# Substitutions at a nanobody interface with tRNA(adenine(34)) deaminase

The starting design is a nanobody that sets its three CDR loops against a mostly helical face of tRNA(adenine(34)) deaminase. All structures and binding changes described here are computed, not measured.

Target: MKAAIEEALKGLSEGGIPIGSVLVHKGEIIGRGHNRRVQKGSVILHGEMDALENAGRLTAATYRECVLYTTLSPCPMCTGAILLYGIPKVVIGENKTFMGAEDLLKANKVELTVENNEECIEMMQTFIQQRPALWNEDIGE

Starting nanobody: QLQLVESGGGLVQAGGSMRLSCAASRNVRLDRMGWHRQAPGKQRELVAKILYIYPDYADSVKGRFTISRDNTKNTVYLQMNSLKVEDTAVYYCAAKNIAYSEEYWGQGTQVTVSS

Numbering is sequential along each chain and follows no antibody scheme. In CDR1, R29 hydrogen-bonds to target S13 and L30 touches target L9. In CDR2, L51, Y52 and Y54 gather around target L12. CDR3 residues I98, A99 and Y100 lie along the target's first helix, while binder R32, K49 and K96 form salt bridges with an acidic patch made of target E119 and E122.

Each variant is built from and compared with the reference, the best design up to that point.

## 1. D56→T + I98→F

Binder D56 sits near the like-charged target E122, and I98 touches target L9 and E119. Predicted affinity rises, and both substitutions are kept. F98 additionally reaches target E122 and M123, while T56 makes no lasting contact. Broader packing and relief of repulsion may both contribute.

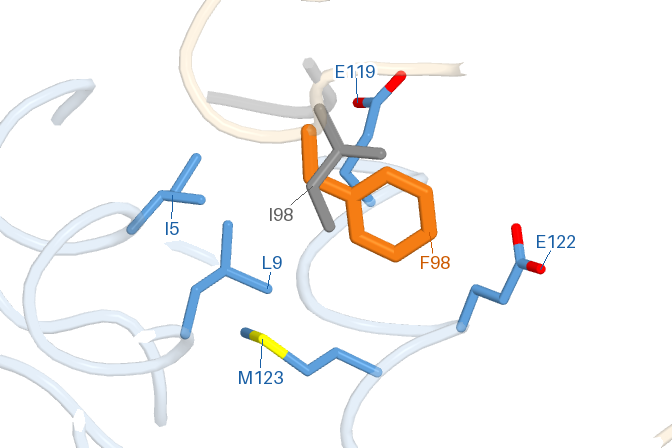
I98→F beside target I5, L9, E119, E122 and M123, with the old side chain gray, the new one orange and target residues blue. Dashes in these pictures mark polar contacts in a single prediction; the discussion ignores those that don't recur across predictions.

## 2. Y54→N + Y100→W

Binder Y54 rests against target L12, T126, Q130 and R131; Y100 touches target K2 and hydrogen-bonds to E6. The variant is a far poorer predicted binder, with no reliable placement on the target. Asparagine probably cannot cover the same surface as a ring, although tryptophan's bulk may also matter.

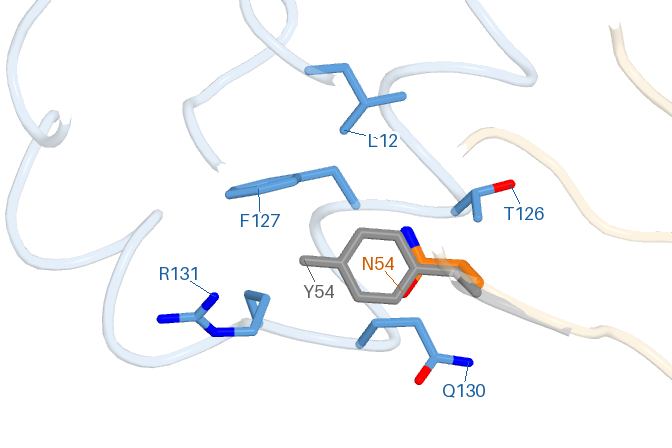
Y54→N laid onto the reference pose, near target L12, T126, F127, Q130 and R131.

## 3. Y54→F + F98→D

Binder Y54, beside target L12 and R131, loses its hydroxyl, and F98, against target L9, E119, E122 and M123, becomes acidic. Predicted affinity falls sharply, and the binding geometry is unresolved. A carboxylate facing the target's glutamates is a plausible cause, but the hydroxyl's role is not isolated.

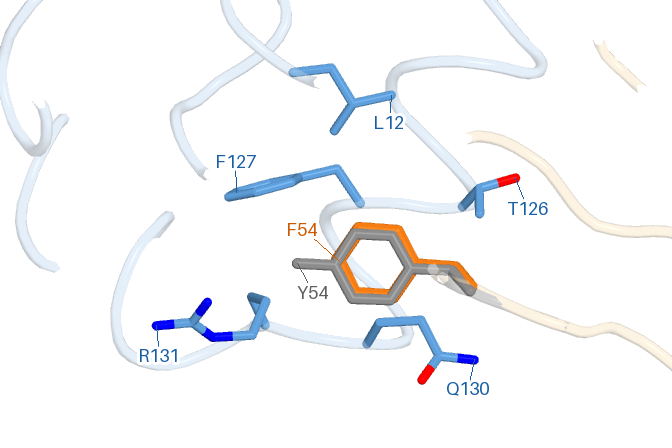
Y54→F superimposed on the reference pose, with target L12, T126, F127, Q130 and R131.

## 4. F98→L + A99→L

Binder F98 spans target L9 and M123, and its neighbor A99 touches target I5. The result is a much poorer predicted binder that has no dependable pose. Leucine may fill too little space at position 98, too much at 99, or both.

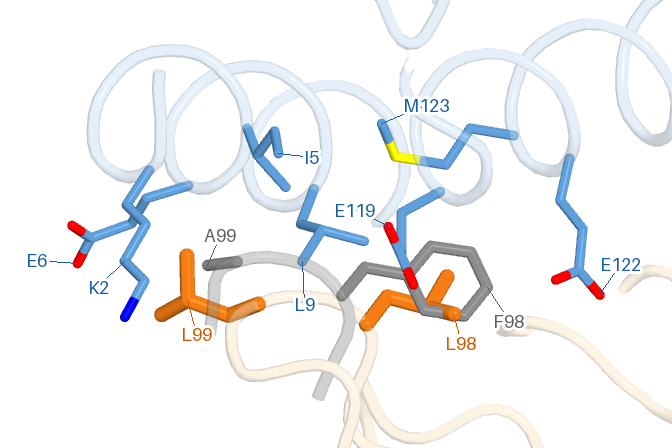
F98→L + A99→L among target K2, I5, E6, L9, E119, E122 and M123.

## 5. Y52→A + S101→R

Binder Y52 covers target L12, S13 and G15, and S101 hydrogen-bonds to target E119. This variant is a better predicted binder and becomes the reference. R101 lies against target E119 and forms a salt bridge with it, while A52 retains only target L12. Binder Y54 gains target F127, and Y100 loses its hydrogen bond. The added charge pairing may help, and a ring at position 52 appears dispensable.

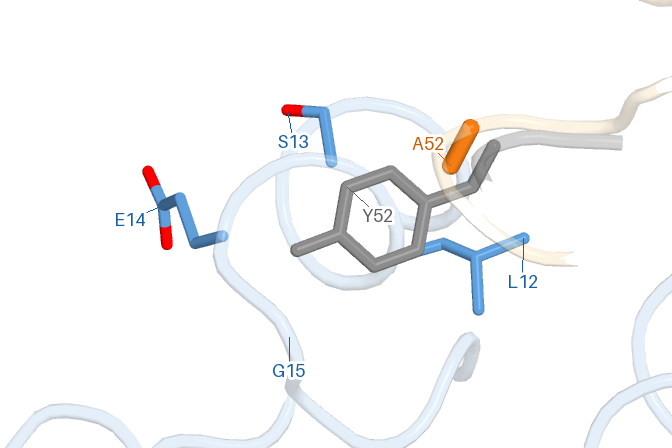
Y52→A next to target L12, S13, E14 and G15.

## 6. R32→E + A99→L

Binder R32 pairs with target E122, and A99 now nestles against target K2, I5 and E6. A large fall in predicted affinity follows, with no convincing bound arrangement. The charge reversal likely turns attraction into repulsion, and leucine may crowd the helix.

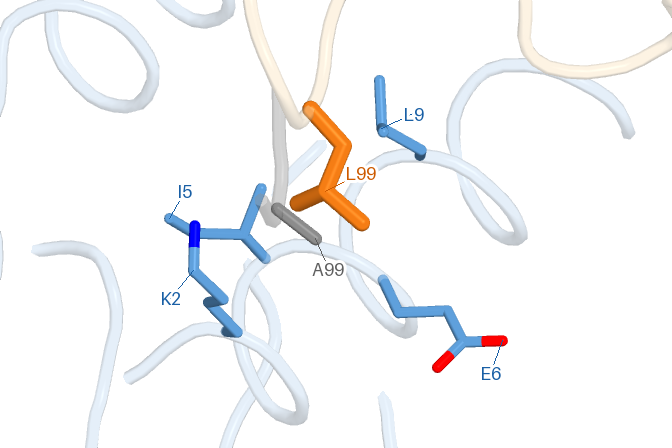
A99→L facing target K2, I5, E6 and L9.

## 7. K96→Y + N97→D

Binder K96 forms a salt bridge with target E119, whereas N97 has no consistent partner. The variant is a poorer predicted binder. Y96 still meets target E119, but through a hydrogen bond, and D97 remains unengaged. Both substitutions make CDR3 less positive, which probably suits this acidic patch less well.

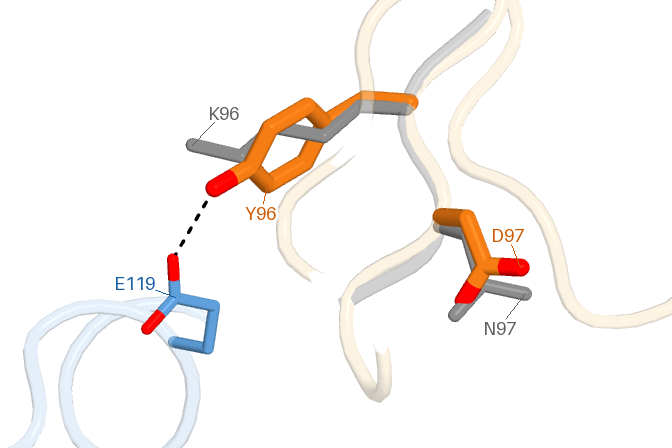
K96→Y + N97→D with target E119.

## 8. R29→N + F98→Y

Binder R29 hydrogen-bonds to target S13, and F98 lies among target L9, E119, E122 and M123. Predicted affinity falls steeply, leaving no trustworthy contacts to inspect. The added hydroxyl may be costly to bury, or the shorter asparagine may miss target S13.

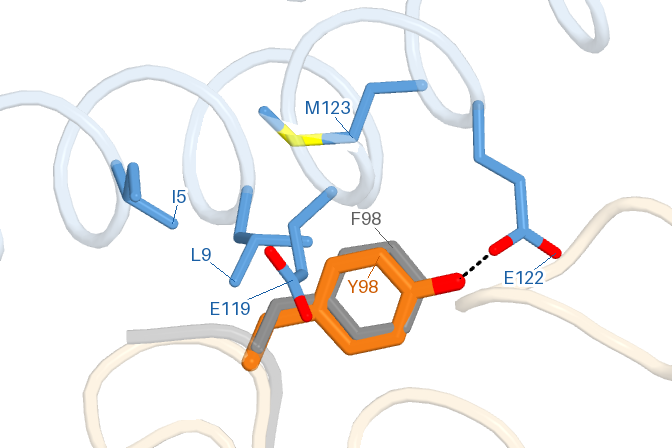
F98→Y amid target I5, L9, E119, E122 and M123.

## 9. L30→M + L51→W

Binder L30 contacts target L9 and K10, and L51 contacts target L12 and M123. Together the substitutions give a far poorer predicted binder whose orientation is uncertain. Both remain hydrophobic, suggesting a problem of shape, perhaps too little room for the indole.

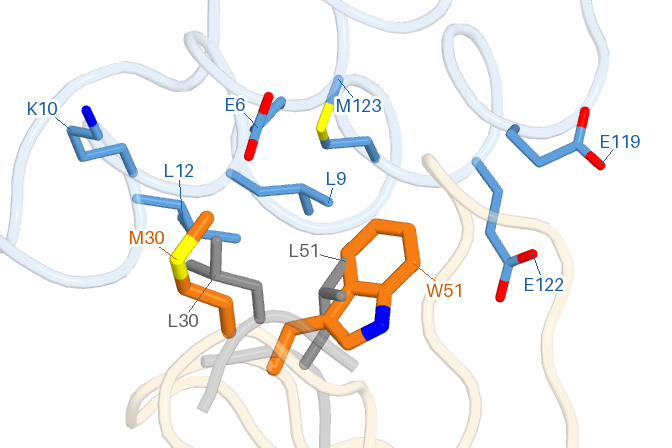
L30→M + L51→W near target E6, L9, K10, L12, E119, E122 and M123.

## 10. R32→K + A99→V

Binder R32 is salt-bridged to target E122, and A99 meets target K2, I5 and E6. Here predicted affinity falls. K32 preserves the salt bridge, but V99 no longer touches target I5, and binder Y54 loses a hydrogen bond to target R131. Branched valine may seat less closely, or lysine may be an imperfect stand-in for arginine.

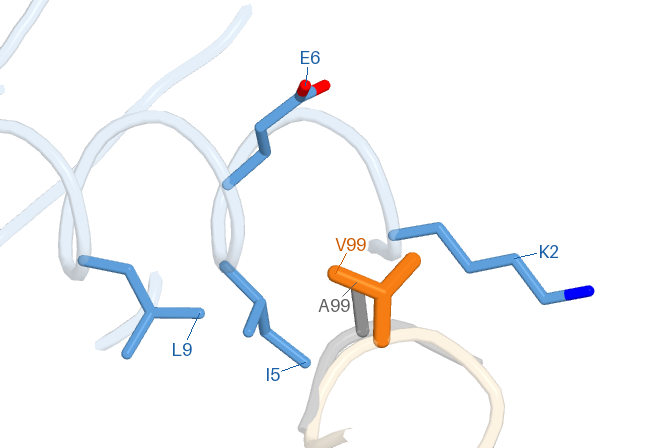
A99→V alongside target K2, I5, E6 and L9.

## 11. F98→Y + A99→W

Binder F98 and A99 occupy adjoining sites that include target L9 and I5, respectively. With both enlarged, predicted affinity falls greatly and no clear pose emerges. Tryptophan plausibly overfills the alanine site, though the tyrosine hydroxyl could share responsibility.

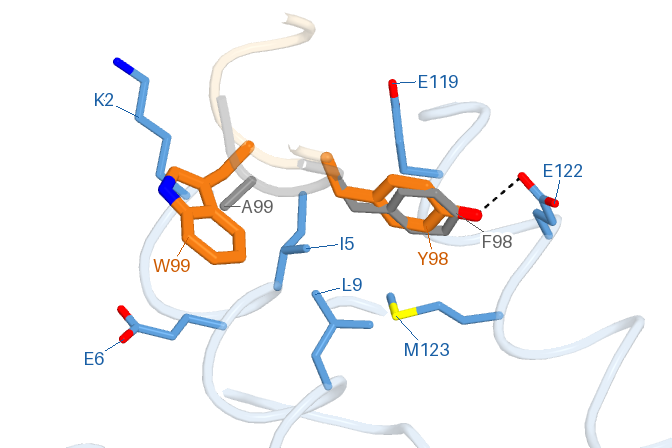
F98→Y + A99→W against target K2, I5, E6, L9, E119, E122 and M123.

## 12. Y54→R + A99→S

Binder Y54 contacts target L12, T126, F127 and Q130 and hydrogen-bonds to R131; A99 sits on target K2, I5 and E6. The variant is a much poorer predicted binder and cannot be placed with confidence. Arginine removes the ring and may repel target R131, while serine brings polarity near target I5.

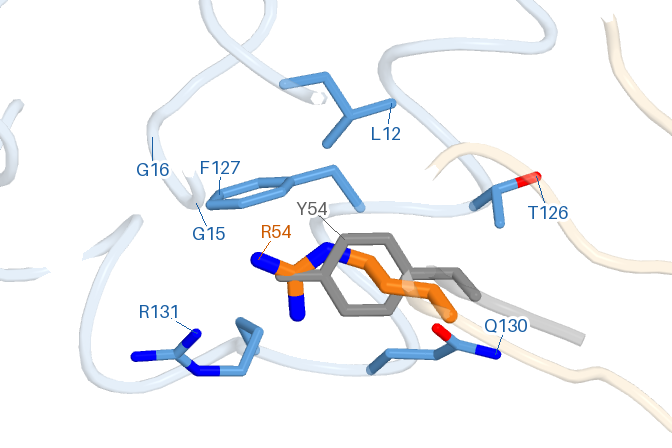
Y54→R surrounded by target L12, G15, G16, T126, F127, Q130 and R131.

## 13. N97→L + F98→L

Binder N97 has no stable contact, while F98 touches target L9, E119, E122 and M123. Predicted affinity falls relative to the reference. L97 gains no partner, L98 gives up target E122 and M123, and binder A99 loses target K2 and E6. Leucine seems too small to span the two helices as phenylalanine does.

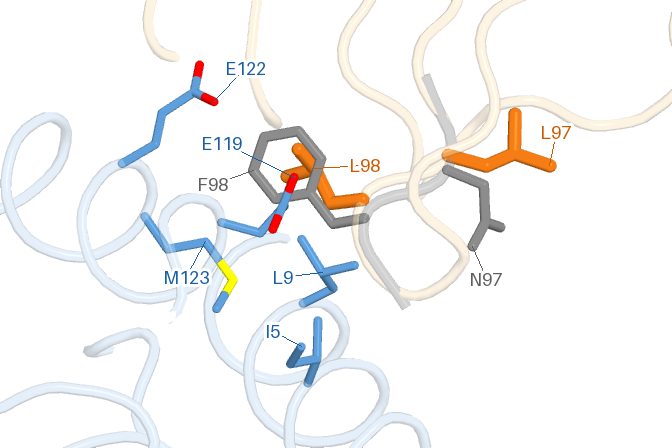
N97→L + F98→L with target I5, L9, E119, E122 and M123.

## 14. A52→V + Y100→L

Binder A52 touches only target L12, and Y100 only target K2. The pair yields a better predicted binder, which is carried forward. V52 extends to target S13, and L100 keeps target K2. Binder L51 regains target T126, although Y54 loses its hydrogen bond to target R131. Valine may fill its site more fully, but the substitutions are not tested separately.

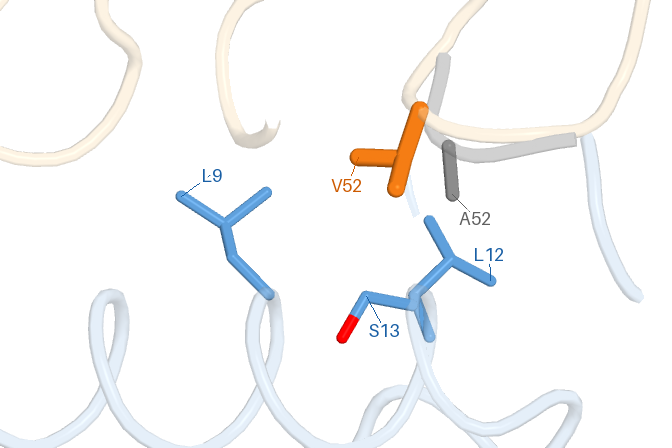
A52→V beside target L9, L12 and S13.

## 15. R32→E + Y54→L

Binder R32 pairs with target E122, and Y54 lies across target L12, T126, F127, Q130 and R131. Predicted affinity falls far below that of the reference, without a well-defined complex. Charge repulsion and lost aromatic packing are both reasonable explanations.

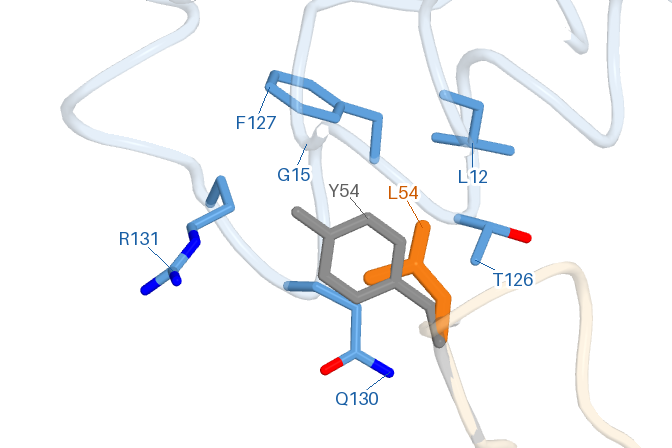
Y54→L laid onto the reference pose, near target L12, G15, T126, F127, Q130 and R131.

## The final design and the target's preferences

Variant 14 is the best overall. It differs from the start by Y52→V + D56→T + I98→F + Y100→L + S101→R and is a far better predicted binder, with an interface modelled at moderate confidence.

Final nanobody: QLQLVESGGGLVQAGGSMRLSCAASRNVRLDRMGWHRQAPGKQRELVAKILVIYPTYADSVKGRFTISRDNTKNTVYLQMNSLKVEDTAVYYCAAKNFALREEYWGQGTQVTVSS

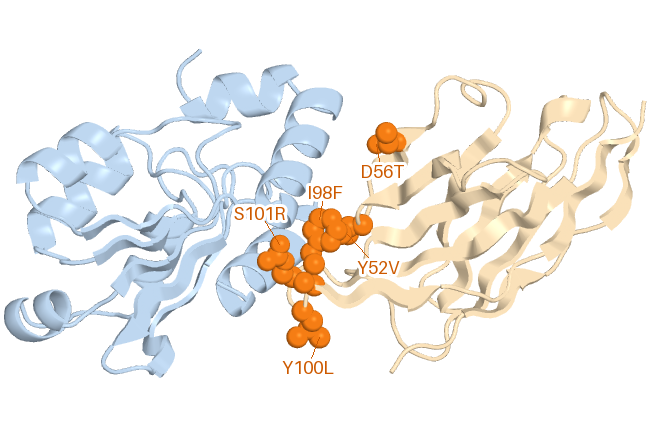
The final complex, with the target pale blue, the binder pale orange and side chains that differ from the start as orange spheres.

Because substitutions come in pairs, preferences at single positions are inferences. The predictions favor a binder that bridges the target's helices with aromatic rings: Y54 between target L12 and the stretch from T126 to R131, and F98 between target L9 and M123. Around these, they favor aliphatic side chains at binder L30, L51, V52 and L100, and a small alanine at 99. They also favor positive charge facing the acidic patch, with binder R32 and K49 at target E122, K96 and R101 at target E119, and a neutral residue at 56.

The predictions argue against acidic residues or lost positive charge near those glutamates, against replacing binder Y54 or F98 even with close relatives, and against added bulk at binder positions 51 and 99.